# A minibinder for a Leptospira restriction endonuclease domain

A phenylalanine on the target's first helix is the most distinctive residue of this site, with a methionine and a tryptophan of the starting binder resting against it. The target is a restriction endonuclease domain-containing protein from Leptospira, possibly just one domain of it. Every structure and effect on binding described here is a computational prediction, not a measurement.

Target: MDKAHKFKNTLERYIHYRGIDIVLHLKDGKSIELDKNRQMTDDVVIGNLATGVVRIPIADIQSADFFAA

Starting binder: SNGISYSMDIHVHMTSEEITIEVELTRHTPGGPRRVFYSRVRRSWDDPSLRSALNRRIRRLRRLYNRLKRRLSRSVRRLFFLAIALRQSVLQ

Predicted starting complex, target first:
């Protein structure tokens, strides 16, 4: 399994885990903190933010931070 | 009790190339916080040592958890389970 698949698989498991905080850092320099109503399907992260639903292709993700609180 | 508690902070950072896992256990007393455990692992996703490095940290965390569980907060227990879940994710 190559690096991209390991990154994708690990990201998917964390996206569906409700007990952590997640911040995505996009390649354009923007950072998005996901709420608990999040999911990942078809290589897209879907989050429900105060500003509305966001759809983030995993190809746009530079890095991700996960914090257990 | 007696104003002593423990907190565990887990931070995972990922890119398409690598994963970094940082764990800190802090003892809280009326005299202030004191770090009693710290571990940081940074490895490429394809590094063959990643699995063994994570396994060693998880075993040490499990021993600390078992020793301290009466003094650990509920959120610290969830952090411990996150570390276990991460190990399973990396091994796939």
């Amino acid at each position: 399994m190559d690096k991209a698949h390991k990154f994708k698989n690990t990201l998917e498991r964390y996206i569906h885990y409700r007990g952590i905080d997640i911040v995505l850092h996009l390649k354009d320099g923007k950072s998005i903190e996901l709420d608990k109503n999040r999911q990942m399907t078809d290589d897209v992260v879907i989050g429900n933010l105060a500003t509305g639903v966001v759809r983030i292709p995993i190809a746009d993700i530079q890095s991700a931070d996960f914090f257990a609180a | 009790s007696n104003g002593i508690s423990y907190s565990m902070d887990i931070h995972v950072h990922m890119t398409s190339e690598e994963i970094t896992i940082e764990v800190e256990l802090t003892r809280h007393t009326p005299g202030g916080p004191r770090r009693v455990f710290y571990s940081r692992v940074r490895r490429s996703w394809d590094d063959p040592s990643l699995r063994s490095a994570l396994n060693r940290r998880i075993r040490r965390l499990r021993r600390l958890y078992n020793r301290l569980k009466r003094r650990l907060s509920r959120s610290v227990r969830r952090l411990f389970f996150l570390a276990i879940a991460l190990r399973q994710s990396v091994l796939q």

That phenylalanine is the target's F7. Nearby, the binder's first strand pairs with a target strand through backbone hydrogen bonds to A64, F66 and A68. Each candidate carries substitutions in the binder and is compared with the baseline, the best design so far.

## The flanks near the target's K3 and Y17

The first candidate, S44Q, changes a third-strand serine that only grazes the target's K3. Predicted binding is essentially unchanged, so the baseline stays. Glutamine hydrogen-bonds to K3, but the binder's E17 and D46 already form salt bridges with that lysine, which may leave little to gain.

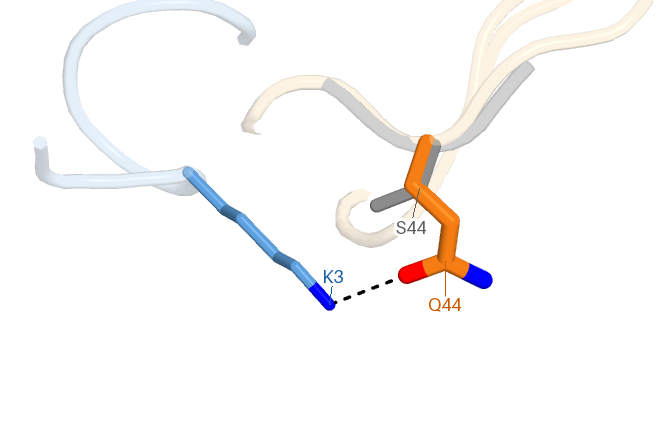
S44Q beside the target's K3, with the old side chain gray, the new one orange and target residues blue. Dashes in these pictures mark polar contacts in a single prediction; the text follows the consensus of the predictions, so the two can differ.

R78N replaces a second-helix arginine that has no stable target contact. It is expected neither to help nor to hurt, and is dropped. Asparagine brushes the target's Y17, while the binder's S89 gains a hydrogen bond to the target's R13 and its H11 stops packing on the target's D65.

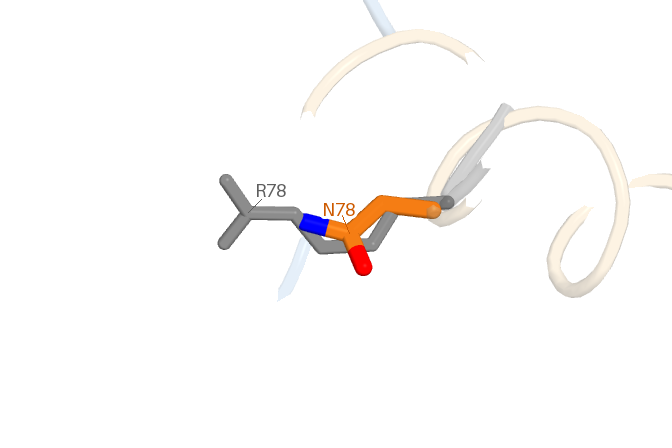
R78N, with no target residue near enough to draw.

S75A and A85P alter the same helix, where neither original residue holds on to the target. The candidate is a comparable predicted binder and is set aside. A75 stays clear, and P85 packs on the target's Y17. Proline tends to disrupt helices, which could offset that contact.

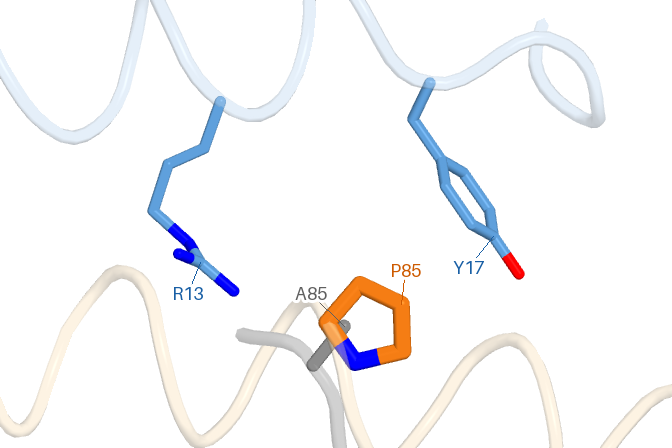
A85P with the target's R13 and Y17.

## The loop beside the target's F7

S16W comes with S89E. The loop serine skims the target's K3, A4 and F7, and the helical one skims its T10. Predicted binding holds level, and neither is kept. W16 packs on the target's A4, F7 and I58 and hydrogen-bonds to the I61 backbone, while E89 forms a salt bridge with the target's R13. The binder's T15 loses its packing on the target's S63. More contact does not automatically mean a better prediction.

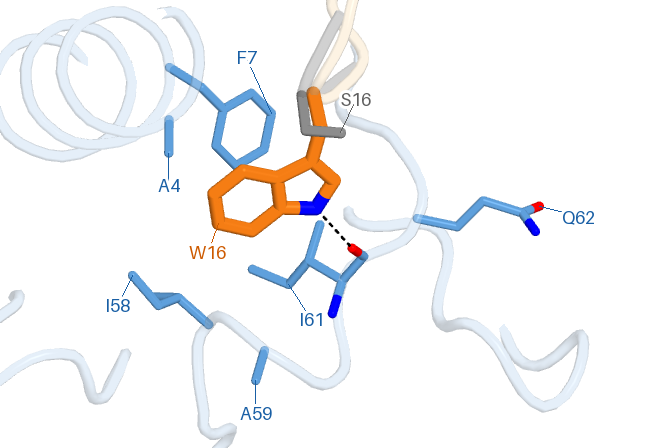
S16W among the target's A4, F7, I58, A59, I61 and Q62.

S16A removes the hydroxyl from that same lightly touching serine. No real change in binding is predicted, and the baseline stands. Alanine grazes the same target residues, suggesting that the hydroxyl contributes little.

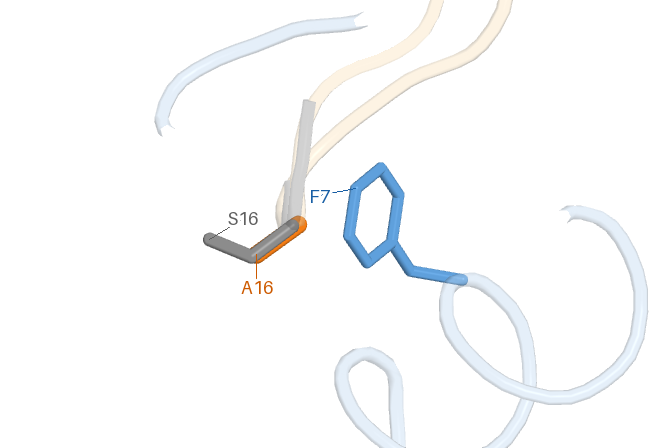
S16A next to the target's F7.

The next candidate joins S44E, at the serine grazing the target's K3, with L79M, at a helical leucine lacking steady contact. Its predicted binding matches the baseline's, so it is dropped. E44 forms a salt bridge with K3, M79 brushes the target's A68, and the binder's S89 packs on the target's T10. Again, K3 seems to have enough partners.

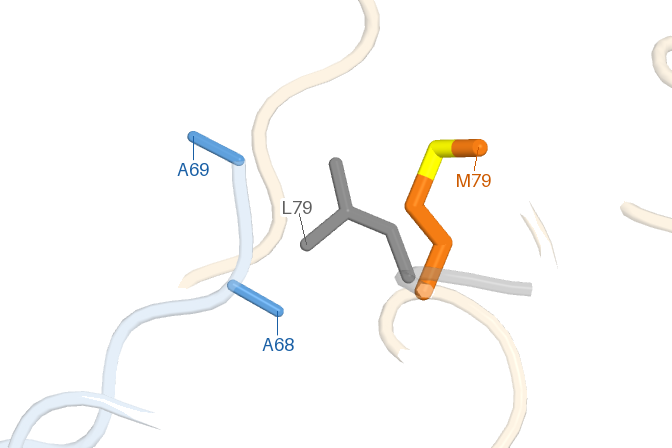
L79M near the target's A68 and A69.

S16P returns to the loop serine that skims the target's K3, A4 and F7. The predicted effect is neutral, and serine stays. Proline packs on F7, so the loop apparently tolerates a rigid residue without profiting from it.

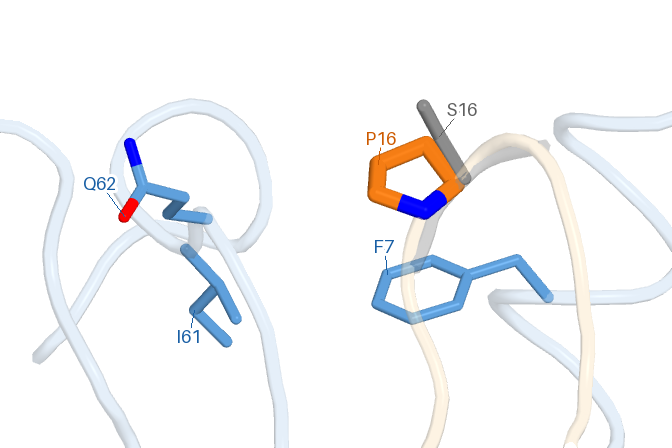
S16P with the target's F7, I61 and Q62.

## The first strand and the surfaces around it

M14R is paired with L79F. The binder's M14 packs on the target's F7, T10, L11 and F66 and bonds backbone to backbone with A64, whereas L79 has no lasting contact. This candidate is a far poorer predicted binder and is discarded. Arginine keeps F7 and the backbone bond and hydrogen-bonds to T10, but gives up L11 and F66. The binder's W45 also loses contact with the target's K6 and F7, while F79 packs on the target's A68 and A69. Putting a charge into a hydrophobic patch is the likely cause, though L79F may share responsibility.

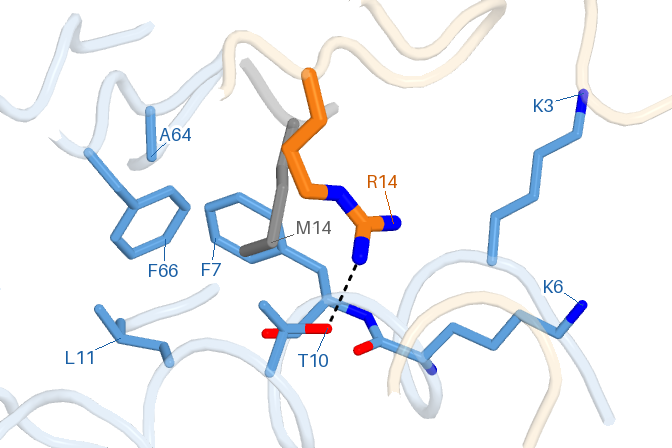
M14R amid the target's K3, K6, F7, T10, L11, A64 and F66.

D46E lengthens a loop aspartate that packs and forms a salt bridge with the target's K3, and L86A shortens a helical leucine without steady contact. Together they leave predicted binding about where it was, and neither is retained. E46 still packs on K3 but loses the salt bridge, and A86 grazes the target's T10 and Y14. That bridge looks dispensable, although new packing by the binder's E17, R74 and R78 may compensate.

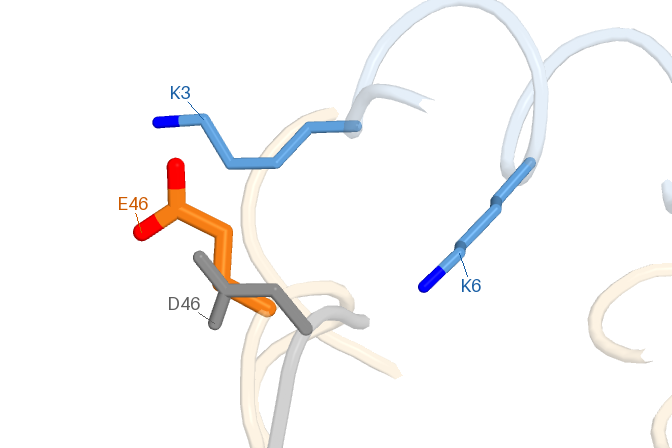
D46E beside the target's K3 and K6.

L82I and L86A change two helical leucines, neither consistently touching the target. The complex is predicted to be about as stable as before, so the baseline holds. I82 packs on the target's Y14, I20 and A68 and hydrogen-bonds through its backbone to Y14, while A86 makes only glancing contact. The binder's R78, F81 and A85 also engage the target. The contacts do not explain the flat result.

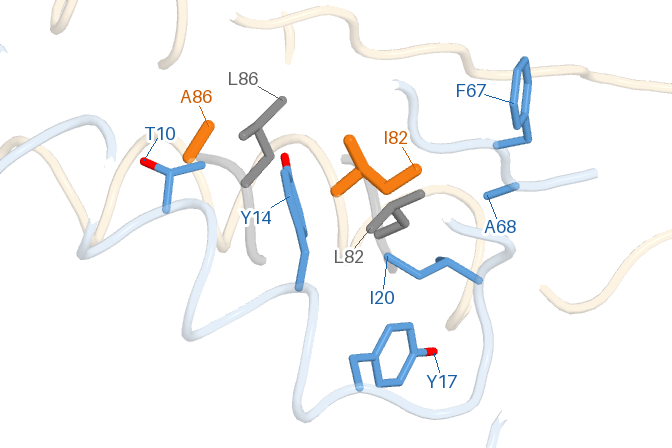
L82I and L86A facing the target's T10, Y14, Y17, I20, F67 and A68.

V12Y enlarges a first-strand valine that packs on the target's Y14 and F66 and shares a backbone hydrogen bond with F66. It is predicted to improve binding, and this candidate becomes the baseline. Tyrosine keeps the same partners, and its broad ring plausibly covers those aromatics more fully. Elsewhere, the binder's I10, L79 and L86 gain contacts with the target's A68, A69 and Y14, respectively, while its H11 and M14 lose packing on the target's D65 and L11.

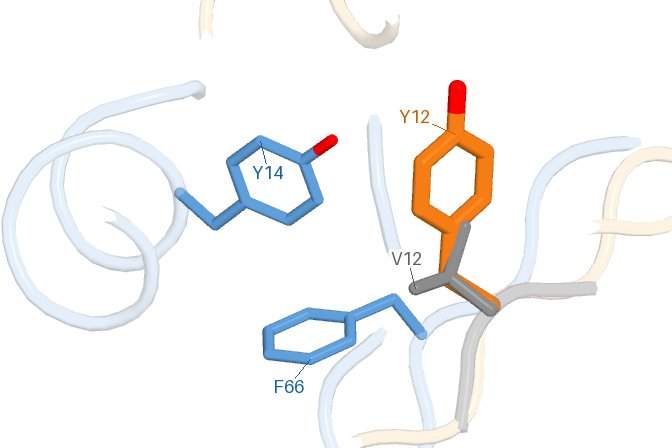
V12Y against the target's Y14 and F66.

## The loop and the second helix

On the V12Y baseline, S16W is combined with L86M. The serine grazes the target's K3 and F7, and the leucine now packs on the target's Y14 and Y17, with its backbone hydrogen-bonded to Y14. The pair is predicted to stabilize the complex, and both are carried forward. W16 packs on the target's A4, F7, K8 and I58 and bonds to the I61 backbone. M86 keeps leucine's contacts and adds the target's I20, and the binder's M14 regains the target's L11. Broader nonpolar burial probably helps, but neither substitution can be credited alone, especially as S16W brought no predicted gain alongside S89E.

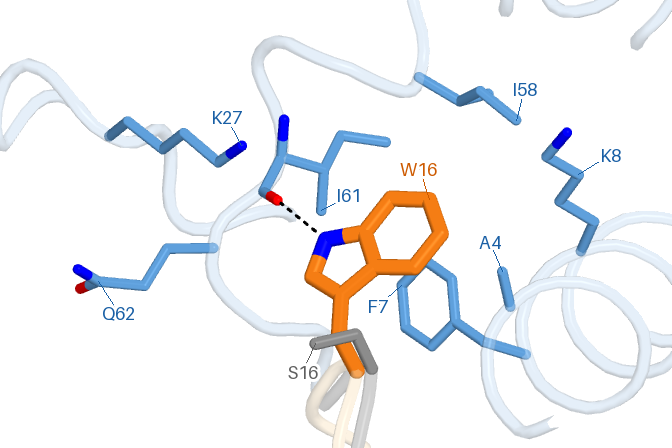
S16W with the target's A4, F7, K8, K27, I58, I61 and Q62.

S89A changes a serine that now packs on the target's R13, bonds to it through the backbone, and hydrogen-bonds to the target's Y17. Predicted binding hardly differs, and serine is retained. Alanine keeps only the packing, so those hydrogen bonds seem to matter little.

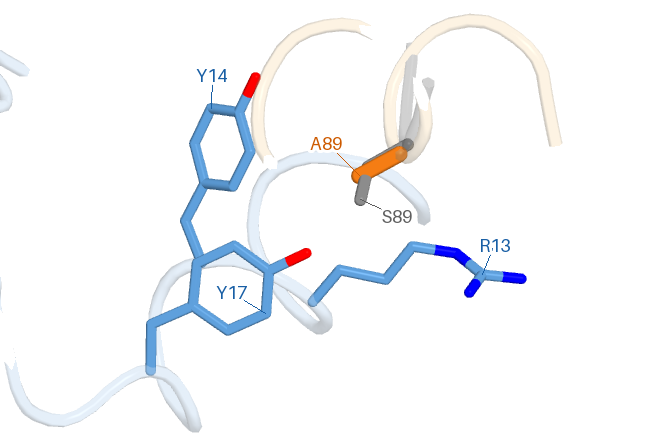
S89A near the target's R13, Y14 and Y17.

## In and around the binder's sheet

I19T alters a second-strand isoleucine with no regular target contact. The candidate is neither a better nor a poorer predicted binder and is not adopted. Threonine also stays off the target. Packing shifts around the binder's H11, Y12, M14, W16 and W45, with gains and losses that may cancel.

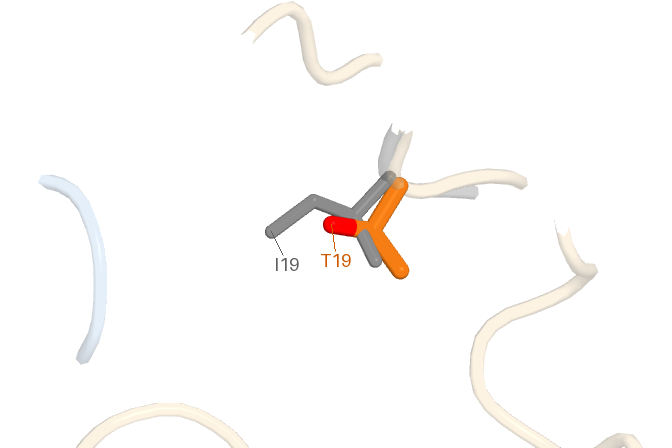
I19T, with no target residue within drawing range.

F81H swaps a helical phenylalanine that makes no steady contact. It is expected to make little difference, and the baseline remains. Histidine does not engage the target either, which probably explains the tolerance.

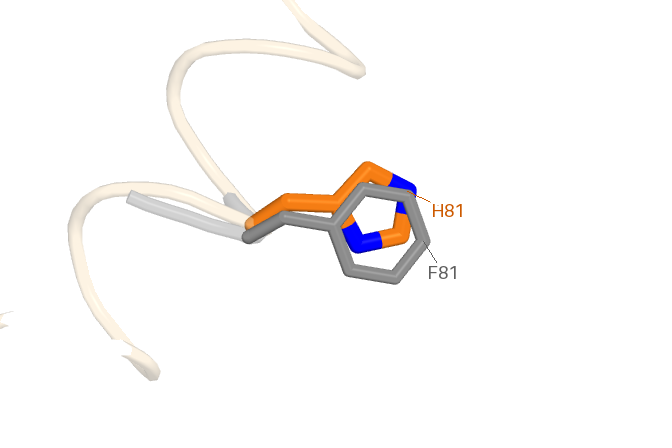
F81H, with no target residue close enough to show.

M8L and M14L replace two first-strand methionines. M8 brushes the target's A68 and A69, while M14 packs on the target's F7, T10, L11, Y14 and F66 and bonds to the A64 backbone. Binding is predicted to stay similar, so neither is kept. L8 still only brushes its neighbors, L14 preserves everything except L11, and the binder's Q92 stops packing on the target's R13. Unlike arginine, leucine keeps position 14 hydrophobic, which likely accounts for the tolerance.

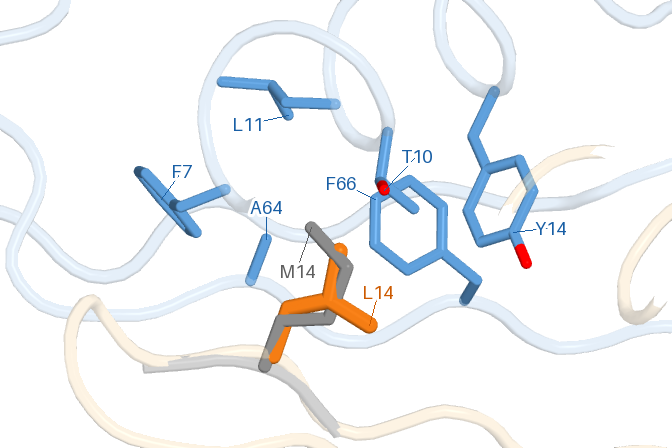
M14L among the target's F7, T10, L11, Y14, A64 and F66.

## The whole interface

The best design carries V12Y, S16W and L86M. It is a better predicted binder than the starting design, with a confidently modeled interface.

Final binder: SNGISYSMDIHYHMTWEEITIEVELTRHTPGGPRRVFYSRVRRSWDDPSLRSALNRRIRRLRRLYNRLKRRLSRSVRRLFFLAIAMRQSVLQ

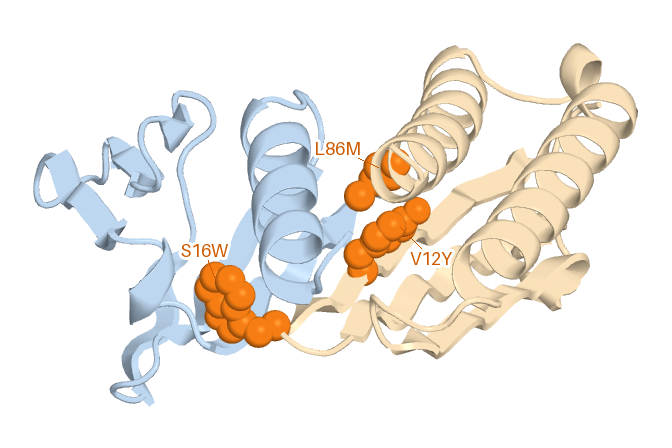
The final complex, with the target pale blue, the binder pale orange and the side chains that differ from the start as orange spheres.

The predictions favor a binder strand that pairs with the target's A64, F66 and A68, with H11 and H13 hydrogen-bonding to the target's D65. Binder position 12 does better with tyrosine than valine against the target's Y14 and F66. Position 14 suits methionine or leucine over the target's F7 and F66, with the binder's W45 also covering F7. Tryptophan at 16, reaching the target's I58, and methionine at 86, reaching its Y14, Y17 and I20, are favored as a pair.

The binder's E17 and D46 complement the target's K3, but extra polar partners for K3 or the target's R13 bring no predicted gain. The main thing to avoid appears to be a charged side chain at binder position 14, bearing in mind that arginine there is seen only together with L79F.